The target is a VOC family protein from Microbacteriaceae, or possibly one domain of it.

Target sequence: MTHRRHRSDRPSPEGLDLCRQRCQGGSGGIAGQQEESTVFENSRAFPGVSTDDVAASKEFYADRLGLTVTDTMGGIDVELPGGAHLFVYEKPNHEPSSYTFLNFGVEDIDAAVDELRAAGVETKIYSDEDFPTDSRGIARGLGGGPDIAWFKDPSGNVLAVLADPGPDA

Starting minibinder: GPKSKREQFVDLVEKLLAGGPAEVKEFLRDLREGKLTKSEIAQNLAKFIKDGEIATYLIYILYNM

Predicted complex (target, then binder):
């Protein structure tokens, strides 16, 4: 039986204590550079969300979404596209928020939603004529917005995938 | 011609909140007439749209219009 293990050597949030020296890369001495010293100038930020079932969350983010997931103190570390790391931490009394906490911008939302559903992720179906989705849960350009579909992790945290043509056209 | 993104947005909000009480009807009138700032629109969307996914999506459209 062979499984893929991602690299787990990347630092946790607590492991970034020596980042002070890296800020000099931003001091290019260019005319017009503003003098700024902010409290987080030499920091690395990471989002967090809670779960009431770490094992189910690990399966969801690793196996259903195909992301690199590492066990860590108090939960899991989920490597997101673009290089950010989501900390999903155990909280037995977790209560999900009523808003989308994580969005995935994709070039081909039809393919992305098909892959999600093939991996067993249910997308939310709006059958209401006021906000219709198709049978796969895709809302198409409603209100002049992007095509979008919503889904949830095992703890009820709300995610979305939306059509995003990317940084260059 | 085709509807602008703003017209499409306003039409959707009116559809979603149709049949609401007087406070909602006042919001919809002010929205259609262009009397509200983006912040005022967002506050009313958050207040009146009970589905969190839809509310978040509408606010996203509003600030990217």
């Amino acid at each position: 039986m062979t499984h893929r293990r991602h690299r787990s050597d990347r630092p946790s949030p607590e492991g970034l204590d020596l980042c002070r020296q890296r800020c000099q890369g931003g001091s290019g001495g260019i005319a017009g550079q503003q003098e700024e010293s902010t409290v987080f100038e030499n920091s690395r930020a990471f989002p967090g969300v809670s779960t009431d079932d770490v094992a189910a969350s690990k399966e969801f983010y690793a196996d259903r979404l195909g992301l690199t997931v590492t066990d860590t103190m108090g939960g899991i570390d989920v490597e997101l596209p673009g290089g950010a790391h989501l900390f999903v931490y155990e909280k037995p009394n977790h209560e999900p928020s009523s808003y989308t906490f994580l969005n995935f911008g994709v070039e081909d939302i039809d393919a992305a939603v098909d892959e999600l559903r093939a991996a067993g992720v249910e997308t939310k179906i709006y059958s209401d004529e006021d906000f219709p989705t198709d049978s796969r849960g895709i809302a198409r350009g409603l209100g002049g917005g992007p095509d979008i579909a919503w889904f949830k992790d095992p703890s009820g945290n709300v995610l979305a995938v939306l059509a995003d043509p990317g940084p260059d056209a | 011609g085709p509807k602008s993104k703003r017209e499409q947005f306003v039409d959707l909000v009116e559809k979603l909140l149709a049949g609401g009480p007087a406070e909602v009807k006042e919001f919809l009138r002010d929205l259609r007439e262009g009397k509200l700032t983006k912040s005022e629109i967002a506050q009313n969307l958050a207040k009146f749209i009970k589905d969190g996914e839809i509310a978040t999506y509408l606010i996203y459209i509003l600030y990217n219009m």

All structures and binding outcomes here are computer predictions, not measurements.

The first step swaps Glu53→Ala in the binder's fourth helix and is predicted to be tolerated, with no real gain. Glu53 forms a salt bridge with the target's Lys124 and lies against Trp150 and Val158. Alanine keeps only Trp150 and adds a backbone hydrogen bond to target Ser98, while binder Asp51 also lets go of Lys124. The charge pairing therefore seems dispensable. The starting design remains the running best.

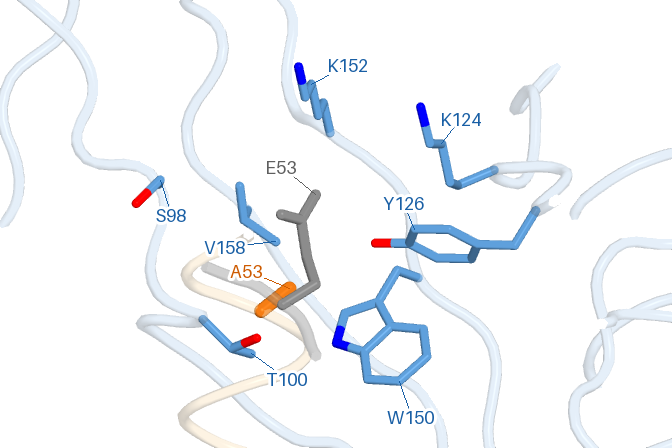
Glu53→Ala near target Ser98, Lys124, Trp150 and Val158, with the old side chain gray, the new one orange and target residues blue. In every panel, a dashed line is a polar contact in that particular model; a bond that most other predictions lack is treated as absent in the text.

Thr56→Gln, one turn along that helix, is predicted to improve binding. Threonine only grazes the target's loop residues Tyr99 and Thr100. The longer glutamine settles against Thr100 and hydrogen bonds to its backbone, probably turning an underused position into an anchor. This design becomes the running best.

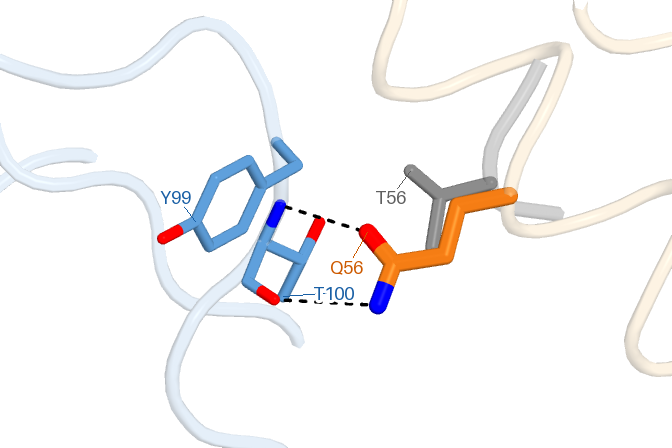
Thr56→Gln beside target Tyr99 and Thr100.

Lys5→Glu with Phe9→Tyr, both in the binder's first helix, is expected to hurt. Lys5 brushes the target's Gly143 and Gly144, and Phe9 makes a backbone hydrogen bond with Gly143. Their replacements only skim Gly143. The lost bond may matter, but these sparse contacts do not show which swap is responsible. Neither is kept.

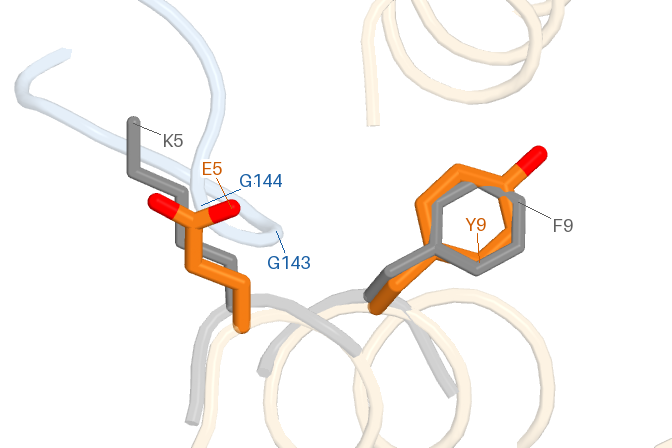
Lys5→Glu and Phe9→Tyr near target Gly143 and Gly144.

Pairing Glu53→Phe with Gln56→Met brings a large predicted loss. The phenyl ring touches target Ser98, Lys124, Trp150 and Val158, but both salt bridges to Lys124 disappear. Methionine lies along target Tyr99 and Thr100 without glutamine's hydrogen bond. Since the first step gives up those salt bridges at little cost, the missing bond is a plausible suspect, though the ring could also contribute. The pair is dropped.

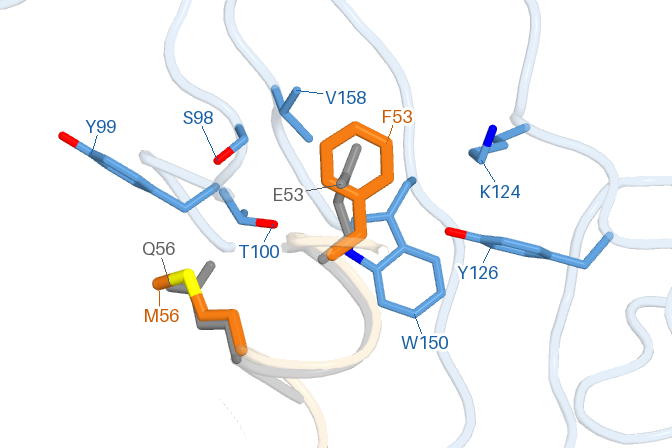
Glu53→Phe and Gln56→Met among target Tyr99, Thr100, Lys124 and Trp150.

The next step combines Gln8→Thr, Phe9→Val, Asp51→Trp and Glu53→Trp, and scores far below the running best. The model cannot place this binder reliably, so the new contacts are unknown. Two β-branched residues, which helices tend to disfavor, enter the first helix by the target's glycine-rich loop. Two bulky rings replace the acids facing target Lys124. Either change could upset the fit, and all four swaps are discarded.

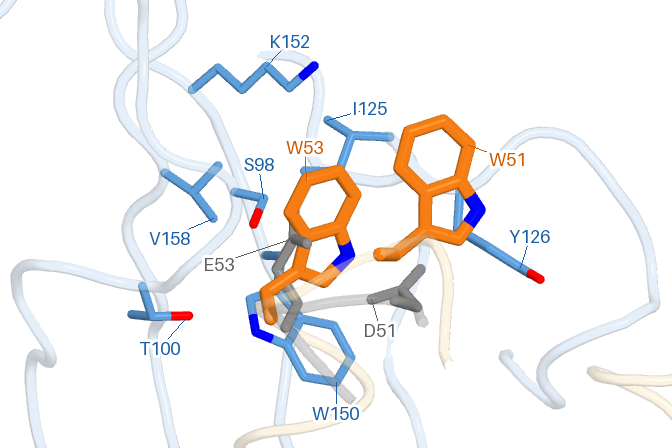
Glu53→Trp and Asp51→Trp with target Tyr126, Trp150 and Val158.

On its own, Ile54→Ser is predicted to be severely damaging and is not kept. Ile54, in the binder's fourth helix, rests against the target's Tyr126 and Phe131; with serine there, no dependable bound arrangement emerges. A small polar side chain presumably cannot cover these aromatic rings, which points to Ile54 as a central hydrophobic anchor.

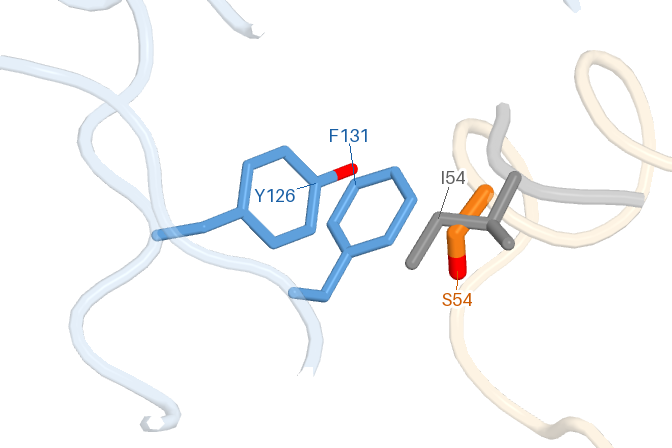
Ile54→Ser beside target Tyr126 and Phe131.

Ile61→Gln, toward the end of the same helix, is predicted to impair binding. Isoleucine lies over the target's Gly143 and Gly145. Glutamine stays on Gly145 and hydrogen bonds to its backbone, but leaves Gly143, and binder Tyr60 loses target Pro146. The new bond apparently does not repay the lost nonpolar contact, so isoleucine stays.

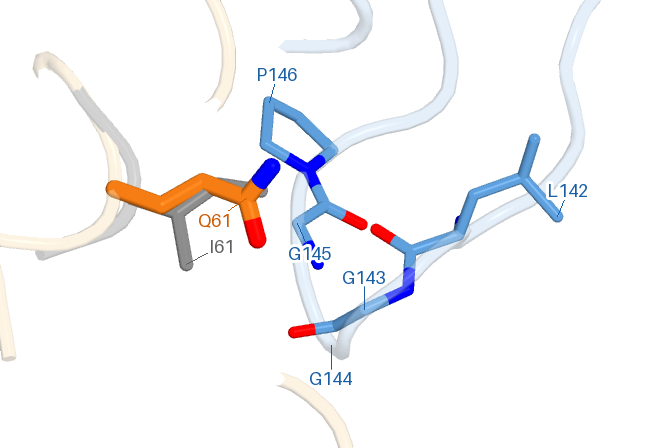
Ile61→Gln against target Gly143, Gly145 and Pro146.

Shortening the binder's amide side chain with Gln56→Asn gives a predicted loss. Asparagine leans on target Tyr99 and gives up both the packing and the backbone hydrogen bond at Thr100. The chemical group is the same, so its placement seems to be what counts. Glutamine is retained.

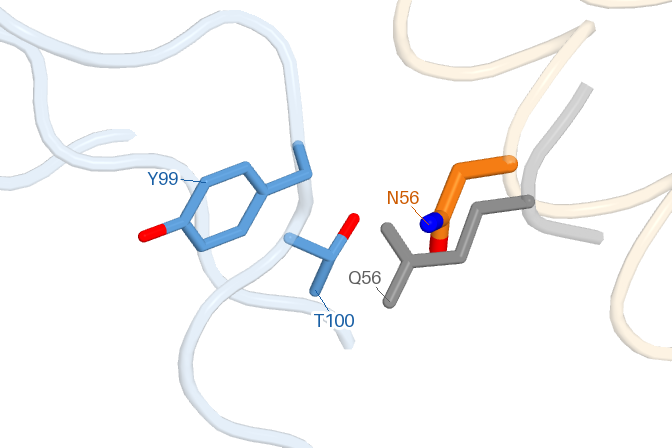
Gln56→Asn beside target Tyr99 and Thr100.

Together, Glu53→Tyr and Tyr57→Phe are expected to help. Tyr53 trades the salt bridge with target Lys124 for a hydrogen bond to the Ser97 backbone, and spreads across Ser98, Tyr99, Trp150 and Val158. Binder Asp51 loses its salt bridge too. Phe57 gives up Gly145 and the hydrogen bonds to the backbone of target Leu142 and Pro146, yet stays nestled among Phe131, Pro146, Ile148 and Trp150. Ring packing may be worth more on this largely nonpolar surface than the lost polar links, although neither swap can be credited alone. Both enter the running best.

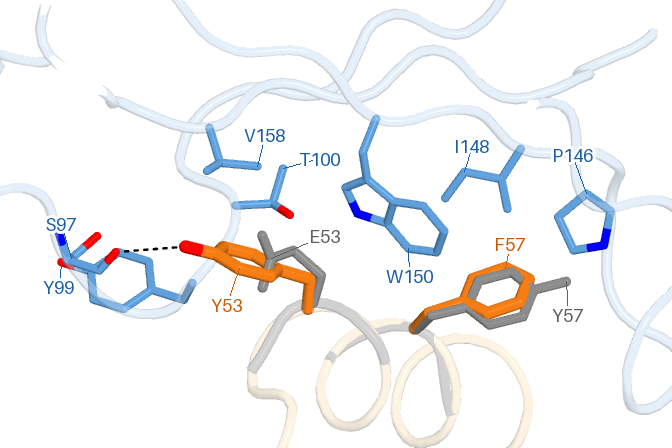
Tyr57→Phe and Glu53→Tyr with target Ser97, Pro146, Ile148 and Trp150.

A large predicted loss follows from Leu12→Phe, Lys15→Arg, Ile54→Glu and Gln56→Glu, and the set is rejected. The modelled complex is too uncertain to interpret. In the running best, Leu12 and Ile54 share the target's Phe131, Lys15 meets Asp130 and Gln56 holds Thr100. A charge at the hydrophobic position 54 is a likely problem, given the serine result, but the other swaps may add to it.

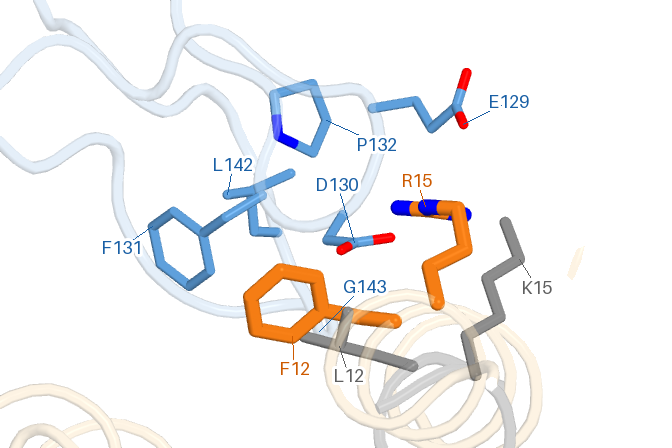
Leu12→Phe and Lys15→Arg near target Asp130, Phe131 and Leu142.

Gly52→Pro, at the start of the binder's fourth helix, leaves predicted binding about the same. Proline often suits a helix's first turn, and here it sits against target Ser98, which glycine hardly reaches. Binder Gln56 gains contact with Tyr99 and another hydrogen bond to Thr100, and Ile61 reaches target Gly143. These additions bring no clear benefit, and the running best is unchanged.

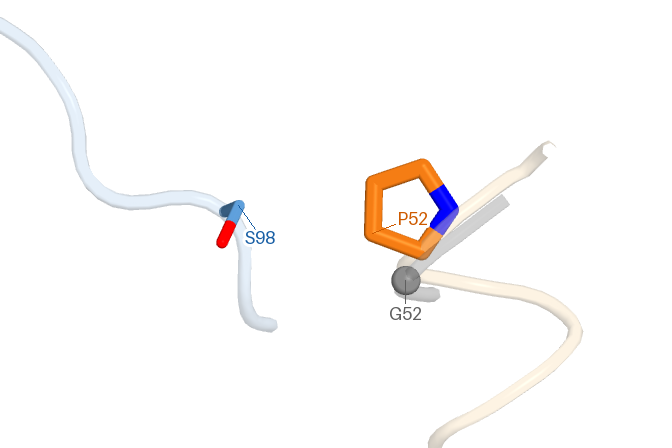
Gly52→Pro beside target Ser98.

Phe9→Arg is expected to hurt badly and is dropped. Phenylalanine makes only glancing contact with the target's Gly143 and Gly144, whereas Arg9 has a backbone hydrogen bond to Gly143. Binder Tyr60 leaves target Pro146, while Met65 moves onto it and Ile61 gains Gly143. These shifts do not explain so large a drop. Phe9 may instead support the binder's own fold, a job a charged residue would do poorly.

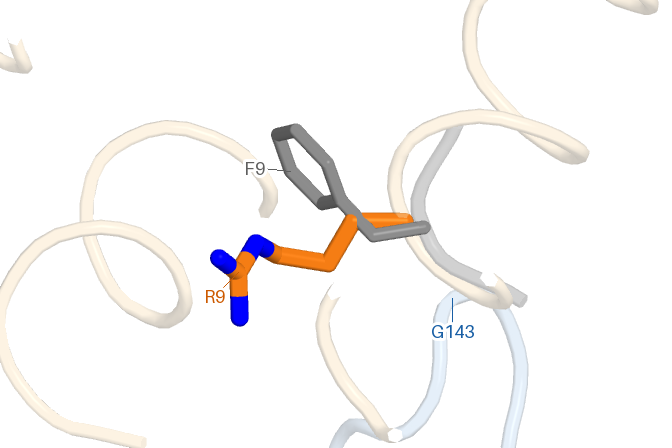
Phe9→Arg beside target Gly143.

With Lys15→Arg, Asp51→Asn, Gln56→Lys and Phe57→His, the design falls far below the running best. Its position on the target is unresolved. Histidine brings a smaller, polar ring to the site Phe57 fills between target Phe131, Pro146, Ile148 and Trp150, and lysine replaces the amide that holds Thr100. Both are plausible causes, but the four effects cannot be separated and none of the swaps survives.

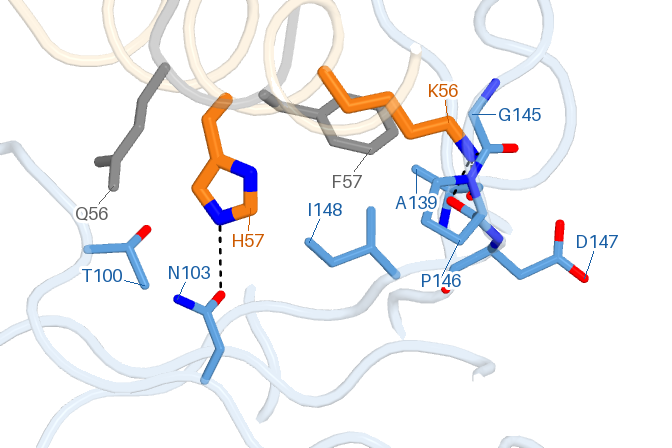
Phe57→His and Gln56→Lys with target Thr100, Pro146 and Ile148.

Asp51→Val, in the loop before the binder's fourth helix, is predicted to be damaging. Aspartate touches and hydrogen bonds to the target's Tyr126; valine cannot form that side-chain bond and meets Asp130 instead. Binder Lys15 and Leu16 both lose Asp130, and Tyr53 exchanges its bond to target Ser97 for a backbone bond to Ser98. Asp51 stays, and it seems to help align the interface even without its salt bridge.

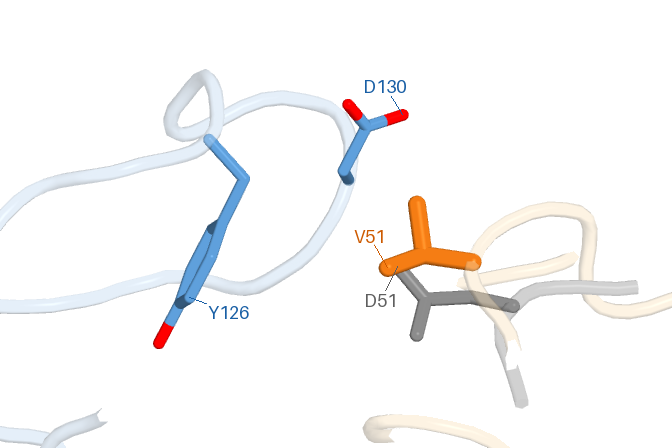
Asp51→Val near target Tyr126 and Asp130.

The step combining Glu26→Arg, Glu33→Ala, Tyr53→Ala and Gln56→Asp scores below the running best and is set aside. Positions 26 and 33, in the binder's second helix, stay clear of the target. Ala53 keeps only Trp150 of tyrosine's target partners. Asp56 preserves the hydrogen bond to the target's Thr100 backbone but rests on Tyr99 instead. Thinner packing at 53 and 56 could explain the loss, and keeping the bond is not enough to prevent it.

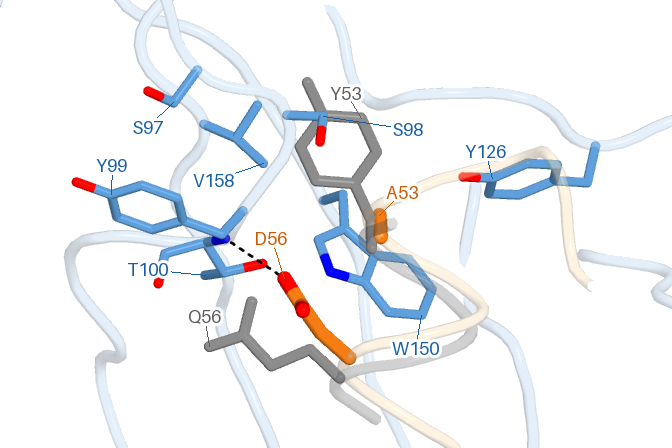
Tyr53→Ala and Gln56→Asp among target Tyr99, Thr100, Trp150 and Val158.

Phe9→Asn, Leu12→Asn, Ile54→Met and Ile61→Asn are predicted to impair binding sharply, and none is adopted. No trustworthy complex is obtained. Three hydrophobic residues along the target's Phe131 and its Leu142 to Gly145 loop become small amides, while the Ile54 anchor becomes more flexible. Removing so much nonpolar surface could weaken the interface, the binder's fold or both.

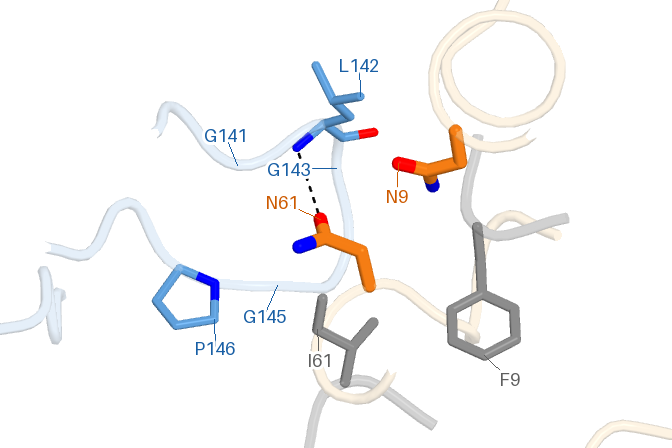
Ile61→Asn and Phe9→Asn near target Leu142, Gly143 and Gly145.

A predicted gain comes from Gln43→Arg, Gly52→Pro, Tyr53→Ile and Tyr63→Glu. Binder positions 43 and 63 make no lasting target contact before or after. Pro52 again meets target Ser98, and Ile53 gives up Ser97, Ser98 and Tyr99 while keeping Trp150 and Val158. Binder Gln56 adds a hydrogen bond to Thr100, and Leu16 picks up target Phe131. A compact hydrophobic residue at 53 may seat the helix better. Proline alone makes little difference, so the gain probably involves the other swaps. All four join the running best.

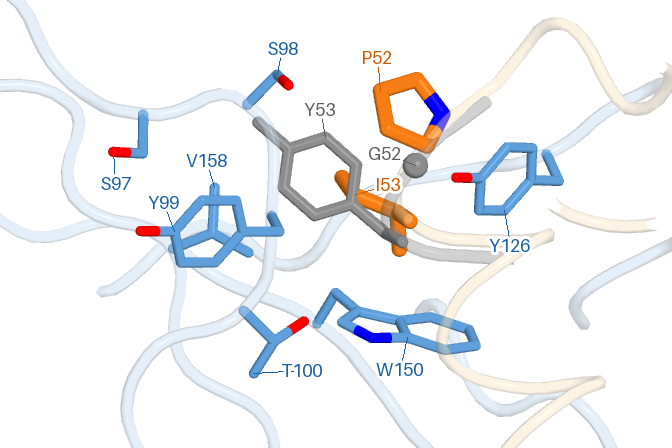
Tyr53→Ile and Gly52→Pro with target Ser98, Trp150 and Val158.

Glu26→Arg, Ile53→Val, Gln56→Ser and Met65→Leu are together expected to hurt greatly, and are not carried forward. Binder positions 26 and 65 stay off the target, and valine still meets Trp150 and Val158. Serine, however, scarcely reaches target Thr100 and loses glutamine's hydrogen bonds there, while binder Asp51 stops resting on Tyr126. Losing the hold on Thr100 is the likeliest cause, though it is not isolated.

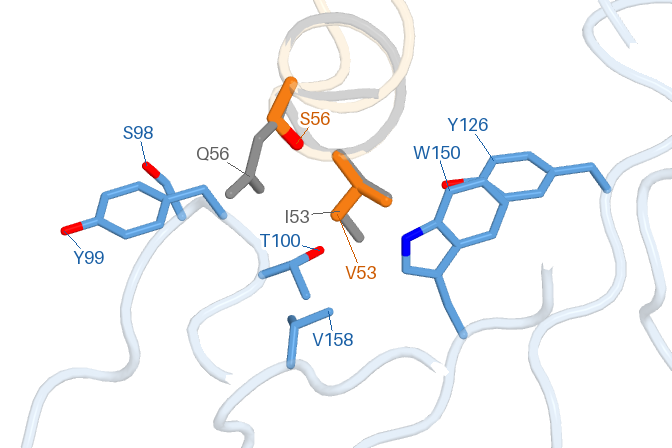
Ile53→Val and Gln56→Ser near target Thr100, Trp150 and Val158.

The best design overall carries Gln43→Arg, Gly52→Pro, Glu53→Ile, Thr56→Gln, Tyr57→Phe and Tyr63→Glu. It is predicted to bind far better than the starting design, with a confidently modelled interface.

Final sequence: GPKSKREQFVDLVEKLLAGGPAEVKEFLRDLREGKLTKSEIARNLAKFIKDPIIAQFLIYILENM

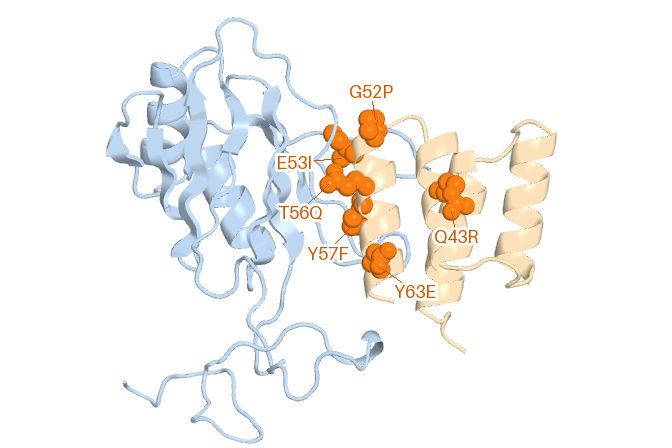
The final complex, with the target pale blue, the binder pale orange and side chains that differ from the start shown as orange spheres.

The predictions favor a binder whose fourth helix presents a hydrophobic face to this target. Ile54 covers the target's Tyr126 and Phe131, a phenyl ring at 57 sits among Phe131, Pro146, Ile148 and Trp150, and Tyr60 and Ile61 continue along Pro146 and the glycine-rich loop. Position 53 accepts several side chains against target Trp150, with isoleucine in the best design. From the first helix, Leu12 and Leu16 share target Phe131, and Phe9 is worth keeping despite its slight contact.

Two polar residues are favored alongside this face: Gln56, bonded to the target's Thr100, and Asp51, bonded to its Tyr126. Every design that replaces either scores lower. The salt bridges to target Lys124 and the hydroxyl of binder Tyr57 appear expendable. The predictions argue against polar or charged residues at binder positions 9, 54 and 61, against shortening Gln56, and against giving up nonpolar packing just to add a hydrogen bond.